The target is the bacterial nitrogenase-stabilizing/protective protein NifW.

Target sequence: MFDTELELDMEALESAEDFLEYFGIEYDSAVVQVNRLHILQRFHDYLSAGGLPAEEDLRRELYRELLQSAYEDFVKSNALTEKVFNVFKVQKNQIFVPLSSLLIQR

Starting nanobody, numbered sequentially along its chain: QVQLQESGGGLVQAGGSLRLSCTTSGFISYFSVISWFRQAPGEEREFVGAIRLSDGSTDYADSVKGRFTISRDNAKNTFYLQMNSLKTEDTAVYYCAKGPPVPPPSDPDAVHYWGQGTQVTVSS

Backbone model:
Amino acid sequence: MFDTELELDMEALESAEDFLEYFGIEYDSAVVQVNRLHILQRFHDYLSAGGLPAEEDLRRELYRELLQSAYEDFVKSNALTEKVFNVFKVQKNQIFVPLSSLLIQR
Amino acid sequence: QVQLQESGGGLVQAGGSLRLSCTTSGFISYFSVISWFRQAPGEEREFVGAIRLSDGSTDYADSVKGRFTISRDNAKNTFYLQMNSLKTEDTAVYYCAKGPPVPPPSDPDAVHYWGQGTQVTVSS
Repeated sequence: MFDTELELDMEALESAEDFLEYFGIEYDSAVVQVNRLHILQRFHDYLSAGGLPAEEDLRRELYRELLQSAYEDFVKSNALTEKVFNVFKVQKNQIFVPLSSLLIQR
Repeated sequence: QVQLQESGGGLVQAGGSLRLSCTTSGFISYFSVISWFRQAPGEEREFVGAIRLSDGSTDYADSVKGRFTISRDNAKNTFYLQMNSLKTEDTAVYYCAKGPPVPPPSDPDAVHYWGQGTQVTVSS
């Protein structure tokens, strides 16, 4: 577990809006209202695809990059729905890890 | 939040060279991947190559390997596509792009931010 302020702060976050605001990501509330759980699921899936840096500043940058990518996947609206769905069929990538496990245990 | 702007396109004879530039603004991180795509008339956008900012590693479509090189200005938020040994098949609008860093952004439908594009025309 990273014993840092970053992971402790993240434990208090609940909604997609909380995460986006914590990382300073500007967002369209209409997109988020429709996609809250999907954005969080996508963020979690991105985190599961790779290792996390031990250095807190790099880890914060990675979380921000991946969360912004998760949000942007749903900005593209209905035209990307089929693409998003097909991405999660790939079995080689870890597809799902509970949100609580994003706060890495060592 | 990310803006990308290409420049450097133009007319060049087959066998010639051209260098495109992509100037970025907004959020670009240590983990970002910047990509180049191109679109010929009547075709879909196709992957050309990408650079990963964390380690400078590059990847290229088979059709351009050995002829095209992506690099970064060390001091600036500018990326280059050096195109050598140009062929008439390379005629297209070239786009700078940013999408998710994982998986690699070889699929244009996965791209989140596009530049406006710059025309490259290779004459015989």

All structures and effects on binding described here are computed predictions, not measurements.

The first candidate changes serine 32 to alanine in the nanobody's CDR1 loop, where the serine forms a hydrogen bond with target Glu65. Predicted binding is essentially unchanged, and the starting design is retained. Ala32 makes no stable contact. Nearby, binder Ser29 moves its hydrogen bond from target Glu65 to Glu61 and now packs against Glu65, while binder Phe27 leaves target Arg64. The hydroxyl at position 32 appears dispensable, perhaps because the loop can rearrange its contacts.

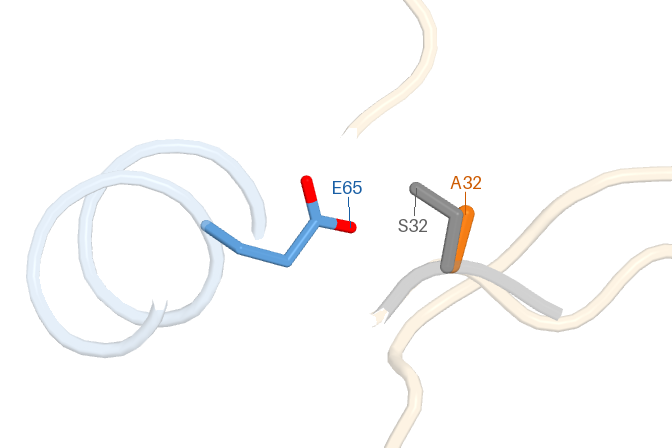
Serine 32 to alanine beside target Glu65, with the old side chain gray, the new one orange and the target blue. Dashes in these pictures mark polar contacts in a single prediction; only those that persist from model to model count as bonds in the text.

The next candidate changes histidine 112 to leucine in CDR3. The histidine rests against target Ser69 and Glu72 and hydrogen-bonds to Asp73. This change is predicted to destabilize the complex and is not kept. The variant cannot be placed reliably on the target. Leucine has no side-chain donor for Asp73, and its hydrocarbon surface is probably a poor match for this polar, acidic patch.

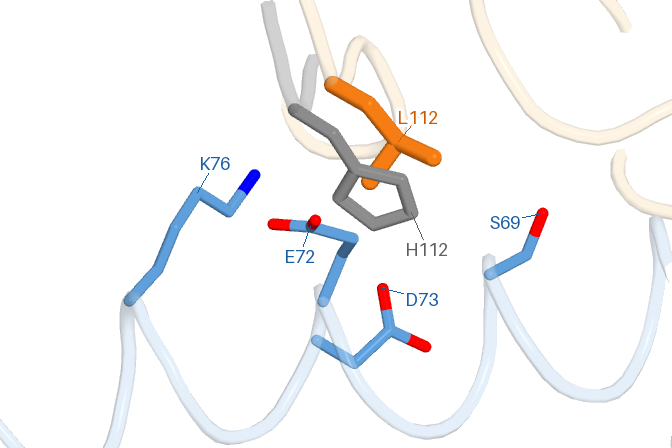
Histidine 112 to leucine, with target Ser69, Glu72, Asp73 and Lys76.

Changing alanine 110 to arginine lengthens a CDR3 side chain that only grazes target Lys76. Predicted binding stays about the same, so alanine remains. Arg110 merely brushes target Tyr46 and Lys76, although binder Val102 gains packing against Tyr46. Position 110 likely lies at the rim of the interface, with room for a long charged side chain but no close partner for it.

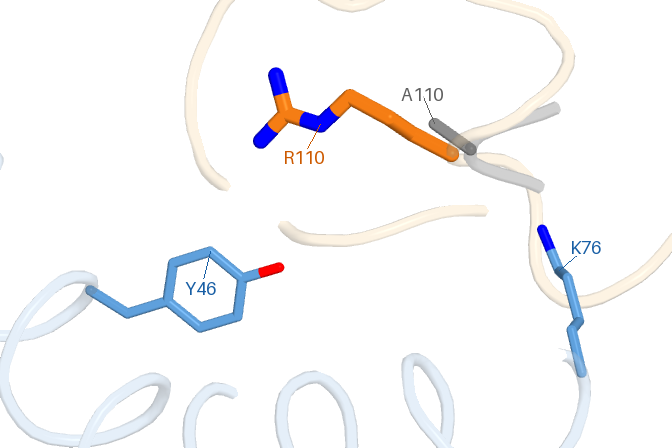
Alanine 110 to arginine, near target Tyr46 and Lys76.

Another candidate changes histidine 112 to asparagine, replacing the ring that contacts target Ser69, Glu72 and Asp73 with a small amide. Predicted binding is sharply reduced, and the change is discarded. No dependable binding geometry emerges. Since neither leucine nor asparagine substitutes for histidine, the site may need the ring's shape together with its ability to form hydrogen bonds.

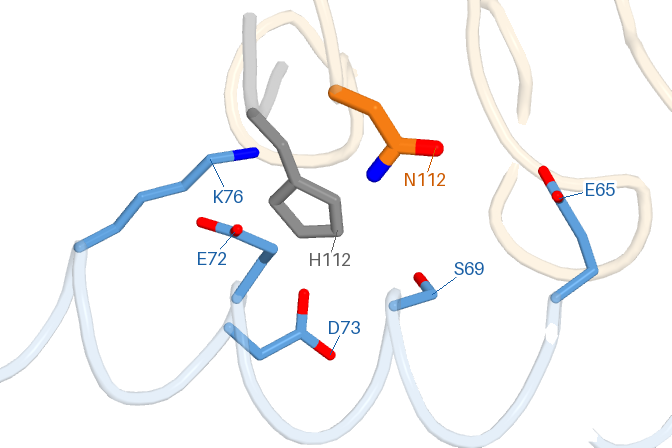
Histidine 112 to asparagine, with target Glu65, Ser69, Glu72, Asp73 and Lys76.

Two CDR3 changes then come together, proline 100 to leucine and aspartate 109 to asparagine. The proline lies against target Tyr46, and the aspartate has a backbone hydrogen bond with target Lys76. The pair is predicted to destabilize the complex strongly and is dropped. The new contacts are uncertain. A backbone bond could in principle survive the swap to asparagine, which makes leucine's bulk a plausible cause, but the two effects are not separated.

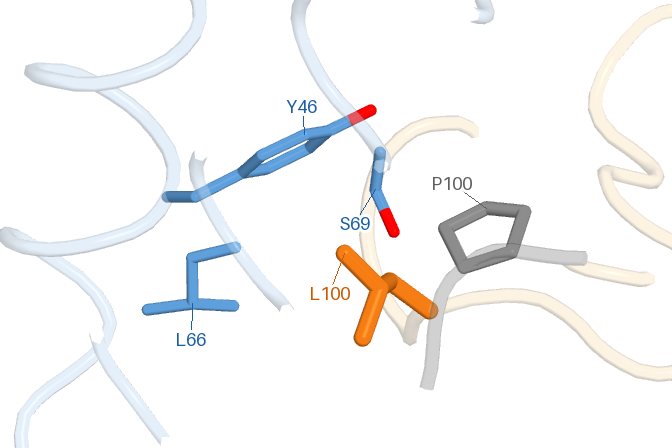
Proline 100 to leucine, with target Tyr46, Leu66 and Ser69.

Also in CDR3, aspartate 107 to glutamine is combined with histidine 112 to arginine. The aspartate has no lasting contact with NifW, whereas the histidine engages target Ser69, Glu72 and Asp73. Predicted binding is reduced, leaving the starting design in place. The modelled complex is too uncertain to assign contacts. Arginine's charge should complement the acidic patch, so its length may be the difficulty, though an indirect effect of position 107 remains possible.

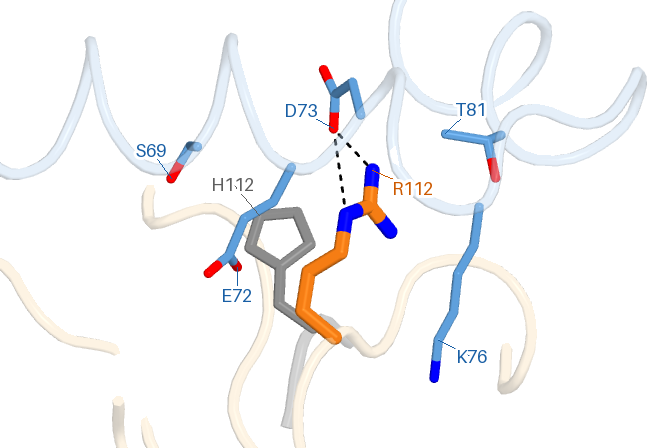
Histidine 112 to arginine, with target Ser69, Glu72, Asp73, Lys76 and Thr81.

The following candidate changes phenylalanine 31 to arginine in CDR1 and proline 100 to aspartate in CDR3. The phenyl ring nestles among target Pro53, Leu58, Glu61 and Leu62, while the proline meets target Tyr46. A large reduction in predicted binding rules out the pair. No reliable arrangement of the two proteins is found. Both changes put charge where nonpolar side chains were packed, and the cost of stripping water from either could account for the loss.

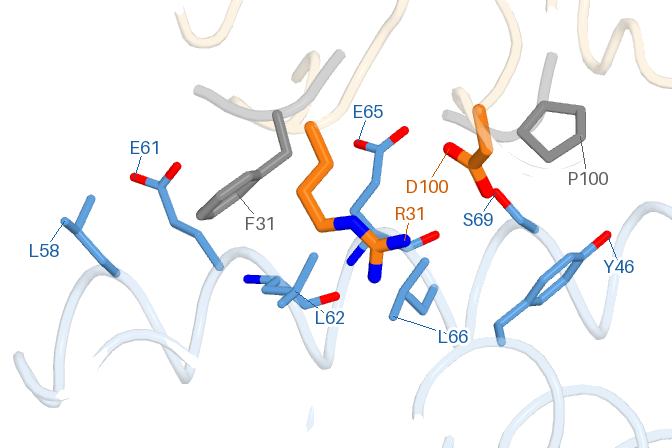
Phenylalanine 31 to arginine and proline 100 to aspartate, overlaid on the earlier pose, with target residues including Tyr46, Leu58, Glu61 and Leu62.

Proline 101 to arginine alters a CDR3 residue seated against Glu65 and Leu66 on a target helix. Predicted binding is greatly reduced, and the proline stays. The variant has no well-defined position on NifW. Despite the nearby glutamate, this spot seems to suit a compact nonpolar ring, which may also hold the loop in shape.

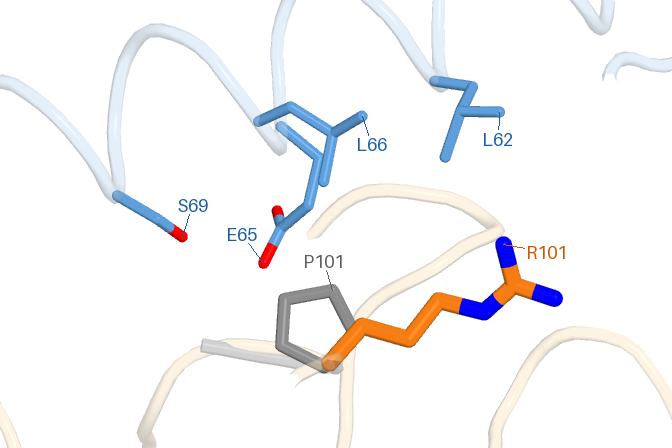
Proline 101 to arginine, with target Leu62, Glu65, Leu66 and Ser69.

The next candidate changes serine 29 to threonine in CDR1 and proline 100 to serine in CDR3. Ser29 touches target Glu61 and hydrogen-bonds to Glu65, and Pro100 contacts target Tyr46. Predicted binding is improved, and this becomes the best design so far. The nanobody shifts so that Thr29 and Ser100 each pack against and hydrogen-bond to target Glu65. Binder Phe27 gains contact with target Ile25 and Gln68, and binder Phe31 with Glu65, while binder Pro101 loses target Leu66. Fuller engagement of Glu65 probably helps, but neither change can be credited alone.

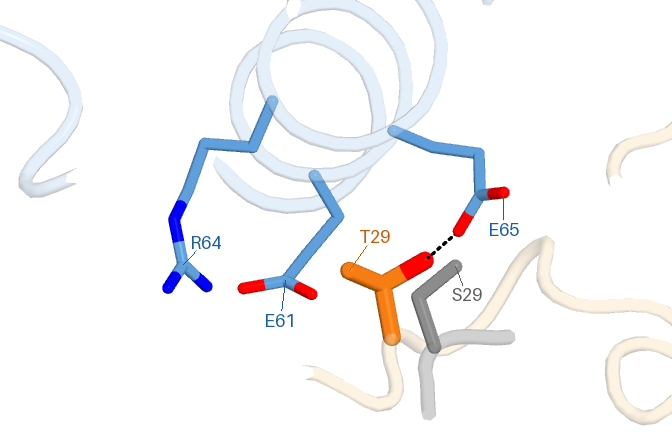
Serine 29 to threonine, with target Glu61, Arg64 and Glu65.

With Thr29 and Ser100 carried forward, CDR3 receives glycine 99 to aspartate and tyrosine 113 to asparagine. The glycine lightly touches target Glu65, and the tyrosine both packs against and hydrogen-bonds to target Glu72. Together they are predicted to destabilize the complex, and neither is adopted. Asp99 still only skims Glu65, Asn113 scarcely reaches target Gln68, and binder His112 loses its bond to target Asp73. New packing elsewhere, including binder Pro101 on target Ser69, apparently does not compensate. Losing the tyrosine's contacts or placing an acid near Glu65 could each contribute.

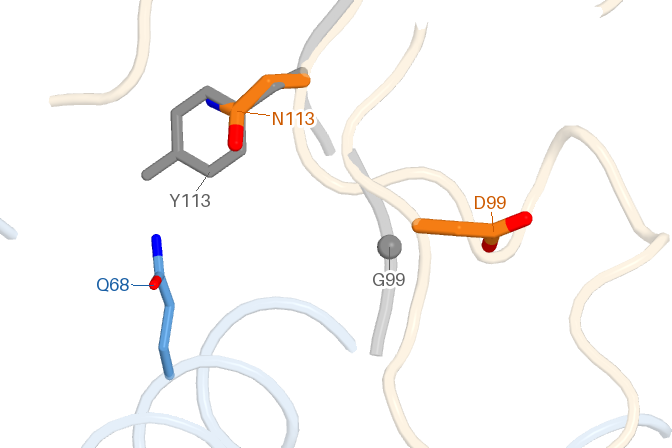
Tyrosine 113 to asparagine and glycine 99 to aspartate, with target Gln68 and the old binder overlaid on the new pose.

Serine 32 to asparagine is then paired with proline 101 to arginine. Both original residues contact target Glu65, the serine by a hydrogen bond and the proline by packing. Predicted binding is severely reduced, and the pair is set aside. No trustworthy contacts can be read from the model. Arg101 alone caused a large predicted loss in the starting design and is the likelier cause, leaving the effect of Asn32 unknown.

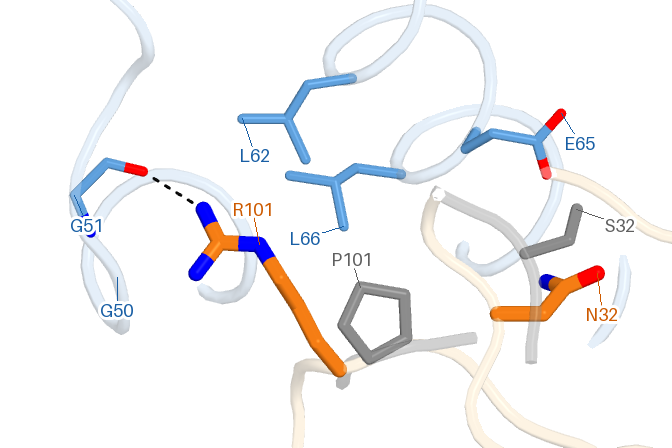
Proline 101 to arginine and serine 32 to asparagine, with target Gly50, Gly51, Leu62, Glu65 and Leu66.

A further candidate changes proline 101 to threonine and proline 103 to asparagine. In the best design so far, these CDR3 rings lie against target Glu65 and Tyr46, respectively. Predicted binding is reduced, so both prolines are retained. The nanobody repositions, with Thr101 still against Glu65 and Asn103 lacking a consistent partner. Lost packing on Tyr46, or a more flexible loop without its two prolines, may be responsible.

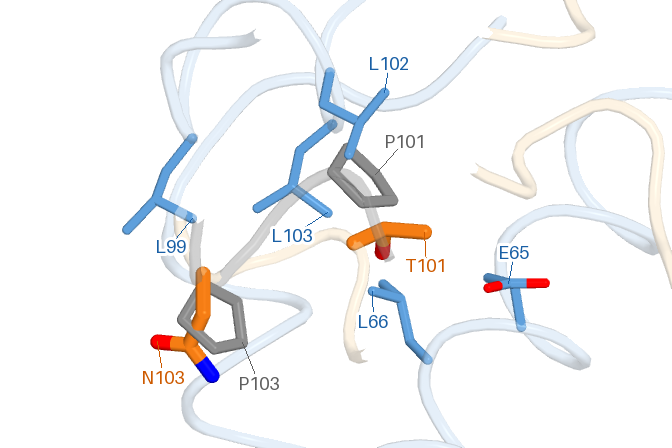
Proline 101 to threonine and proline 103 to asparagine, with target Glu65, Leu66, Leu99, Leu102 and Leu103 and the old binder overlaid on the new pose.

Serine 100 to valine replaces a CDR3 residue that packs against and hydrogen-bonds to target Glu65. The change is predicted to destabilize the complex, and serine is kept. In a shifted arrangement, Val100 contacts target Tyr46, while binder Val33, Arg52 and Pro105 meet target Phe96. This single change suggests that serine's small size, its hydroxyl or both suit the site better than a branched nonpolar group.

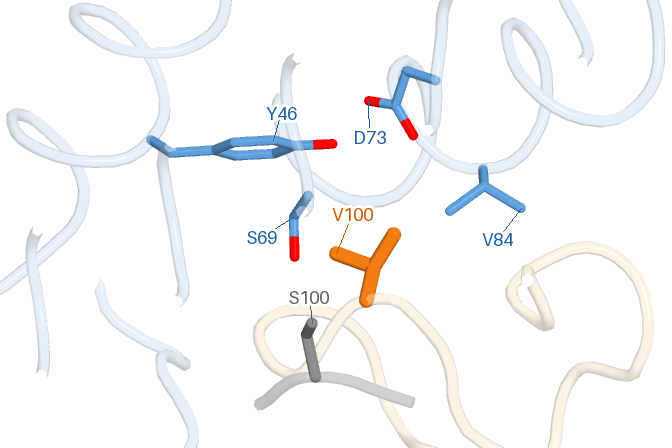
Serine 100 to valine, with target Tyr46, Ser69, Asp73 and Val84 and the old binder overlaid on the new pose.

Histidine 112 to arginine is now made by itself. In the best design so far, the histidine contacts target Ser69, Glu72 and Lys76 and hydrogen-bonds to Asp73. Predicted binding is strongly reduced, and the change is rejected. The variant's placement is unresolved. Taken with leucine and asparagine, the result points to a specific fit for the imidazole ring that positive charge cannot replace.

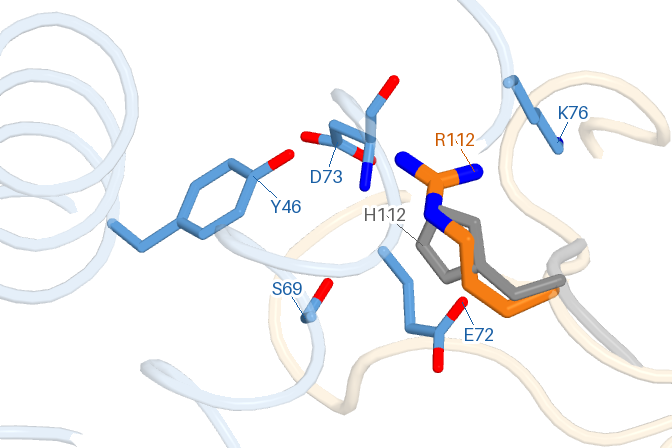
Histidine 112 to arginine, overlaid on the earlier pose, with target Tyr46, Ser69, Glu72, Asp73 and Lys76.

In CDR1, tyrosine 30 to arginine changes a residue that lies against target Leu58 and Glu61. The change is predicted to stabilize the complex and joins Thr29 and Ser100 in the best design so far. Arg30 preserves both packing contacts and adds a salt bridge and a backbone hydrogen bond with Glu61. Binder Ser100 now hydrogen-bonds to target Tyr46, binder Thr29 touches Glu61, and binder Phe27 trades target Ile25 for Glu65. Arginine likely fits because its aliphatic stem maintains the packing while its charged tip pairs with the glutamate.

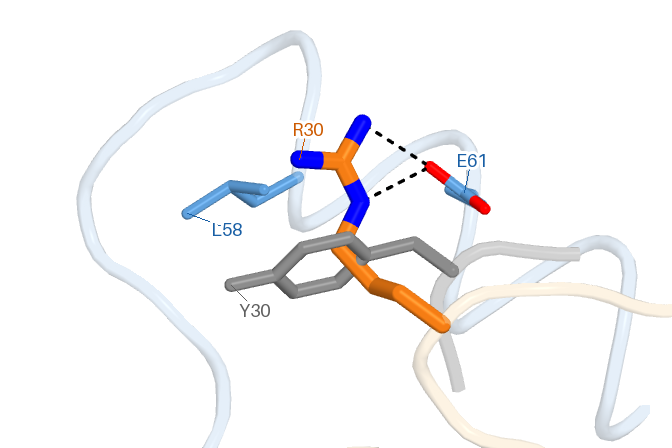
Tyrosine 30 to arginine, with target Leu58 and Glu61.

From that design, a candidate changes valine 111 to alanine and histidine 112 to arginine in CDR3. The valine has a backbone hydrogen bond with target Lys76, and the histidine sits against target Ser69, Glu72 and Asp73, hydrogen-bonding to the last. Predicted binding is greatly reduced, and neither change is taken forward. The interface cannot be modelled with confidence. Arg112 is probably enough to explain this, given its earlier effect alone, so little can be concluded about Ala111.

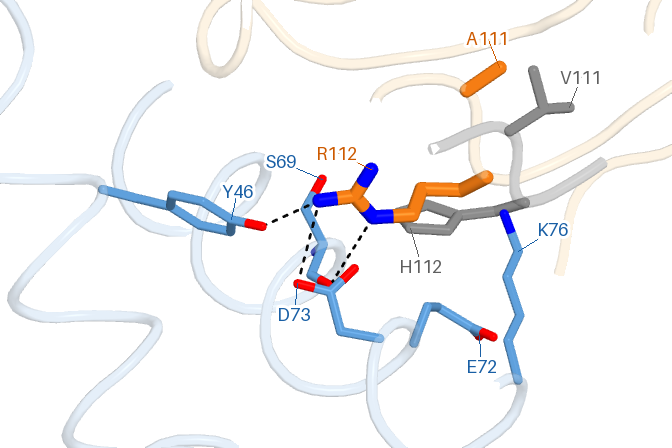
Histidine 112 to arginine and valine 111 to alanine, with target Tyr46, Ser69, Glu72, Asp73 and Lys76.

Serine 100 to threonine is combined with aspartate 109 to lysine. The serine packs against and hydrogen-bonds to target Tyr46, while the aspartate makes its backbone bond with target Lys76. The complex is predicted to be strongly destabilized, and the pair is dropped. No clear binding mode remains. Threonine keeps a hydroxyl, but its extra methyl may crowd the site, and binder Lys109 may be repelled by target Lys76. The candidate does not distinguish these explanations.

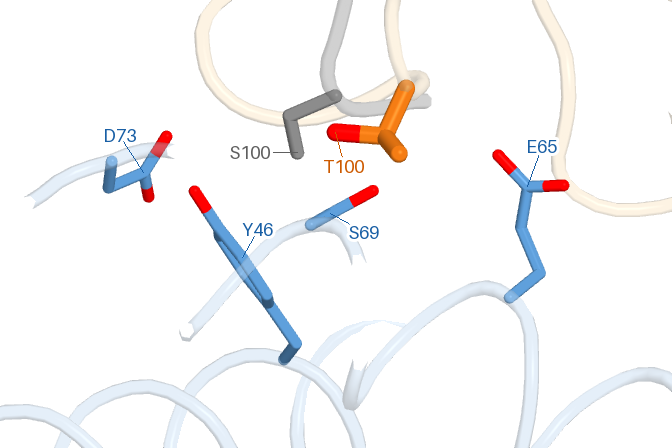
Serine 100 to threonine, overlaid on the earlier pose, with target Tyr46, Glu65, Ser69 and Asp73.

Glycine 99 to alanine and serine 100 to leucine enlarge two adjacent CDR3 residues. The glycine makes only glancing contact with target Glu65 and Ser69, and the serine rests on and hydrogen-bonds to target Tyr46. Predicted binding is sharply reduced, so both residues stay as they were. The new contacts cannot be established. Leucine removes the hydroxyl and adds bulk, and alanine restricts backbone angles available to glycine, either of which could disturb the loop's fit.

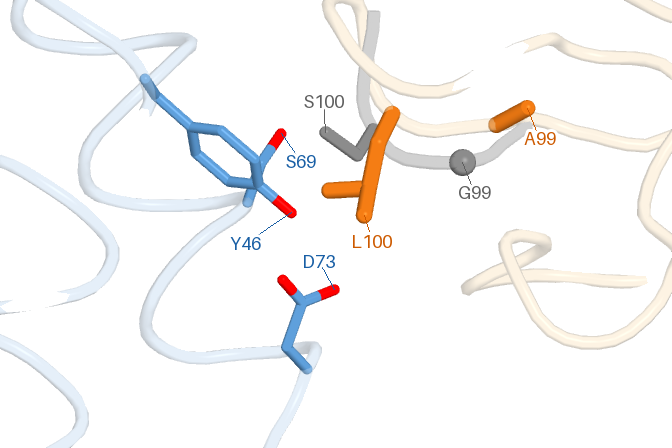
Serine 100 to leucine and glycine 99 to alanine, overlaid on the earlier pose, with target Tyr46, Ser69 and Asp73.

The best design overall carries serine 29 to threonine, tyrosine 30 to arginine and proline 100 to serine. Its predicted binding is greatly improved over the starting nanobody, and its interface is modelled with moderate confidence.

Final sequence: QVQLQESGGGLVQAGGSLRLSCTTSGFITRFSVISWFRQAPGEEREFVGAIRLSDGSTDYADSVKGRFTISRDNAKNTFYLQMNSLKTEDTAVYYCAKGSPVPPPSDPDAVHYWGQGTQVTVSS

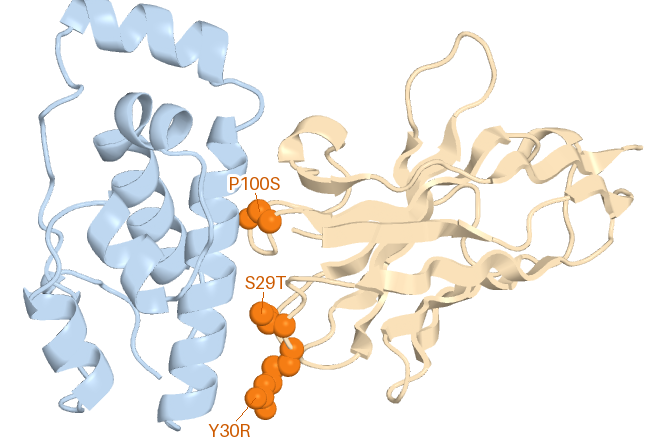
The whole final complex, with the target pale blue, the binder pale orange and side chains that differ from the start as orange spheres.

The predictions favor a binder that covers the acidic helical face of NifW from Glu61 to Asp73 with closely fitted polar groups, supported by nonpolar packing. In CDR1, that means arginine at 30 to pair with target Glu61, and retaining Phe31 against target Pro53, Leu58 and Leu62. Target Glu65 is a hub, with hydrogen bonds from binder Thr29 and Ser32 and a salt bridge from binder Lys98, although the Ser32 hydroxyl appears dispensable in the starting design.

In CDR3, the predictions favor a small serine at 100 beside target Tyr46, proline at 101 against target Glu65 and Leu66, and histidine at 112 among target Ser69, Glu72 and Asp73. Binder Tyr113 also engages Glu72, though, like Phe31, it is never changed alone. Binder positions 109 and 111 hold target Lys76 through backbone hydrogen bonds.

The clearest changes to avoid are leucine, asparagine or arginine at 112, arginine at 101 and valine at 100. Leucine, aspartate and threonine at 100 are also suspect, but appear only alongside other changes. An acidic target does not reward positive charge everywhere: among the positions tried, arginine improves predicted binding only at 30, where it keeps the existing packing and reaches a carboxylate.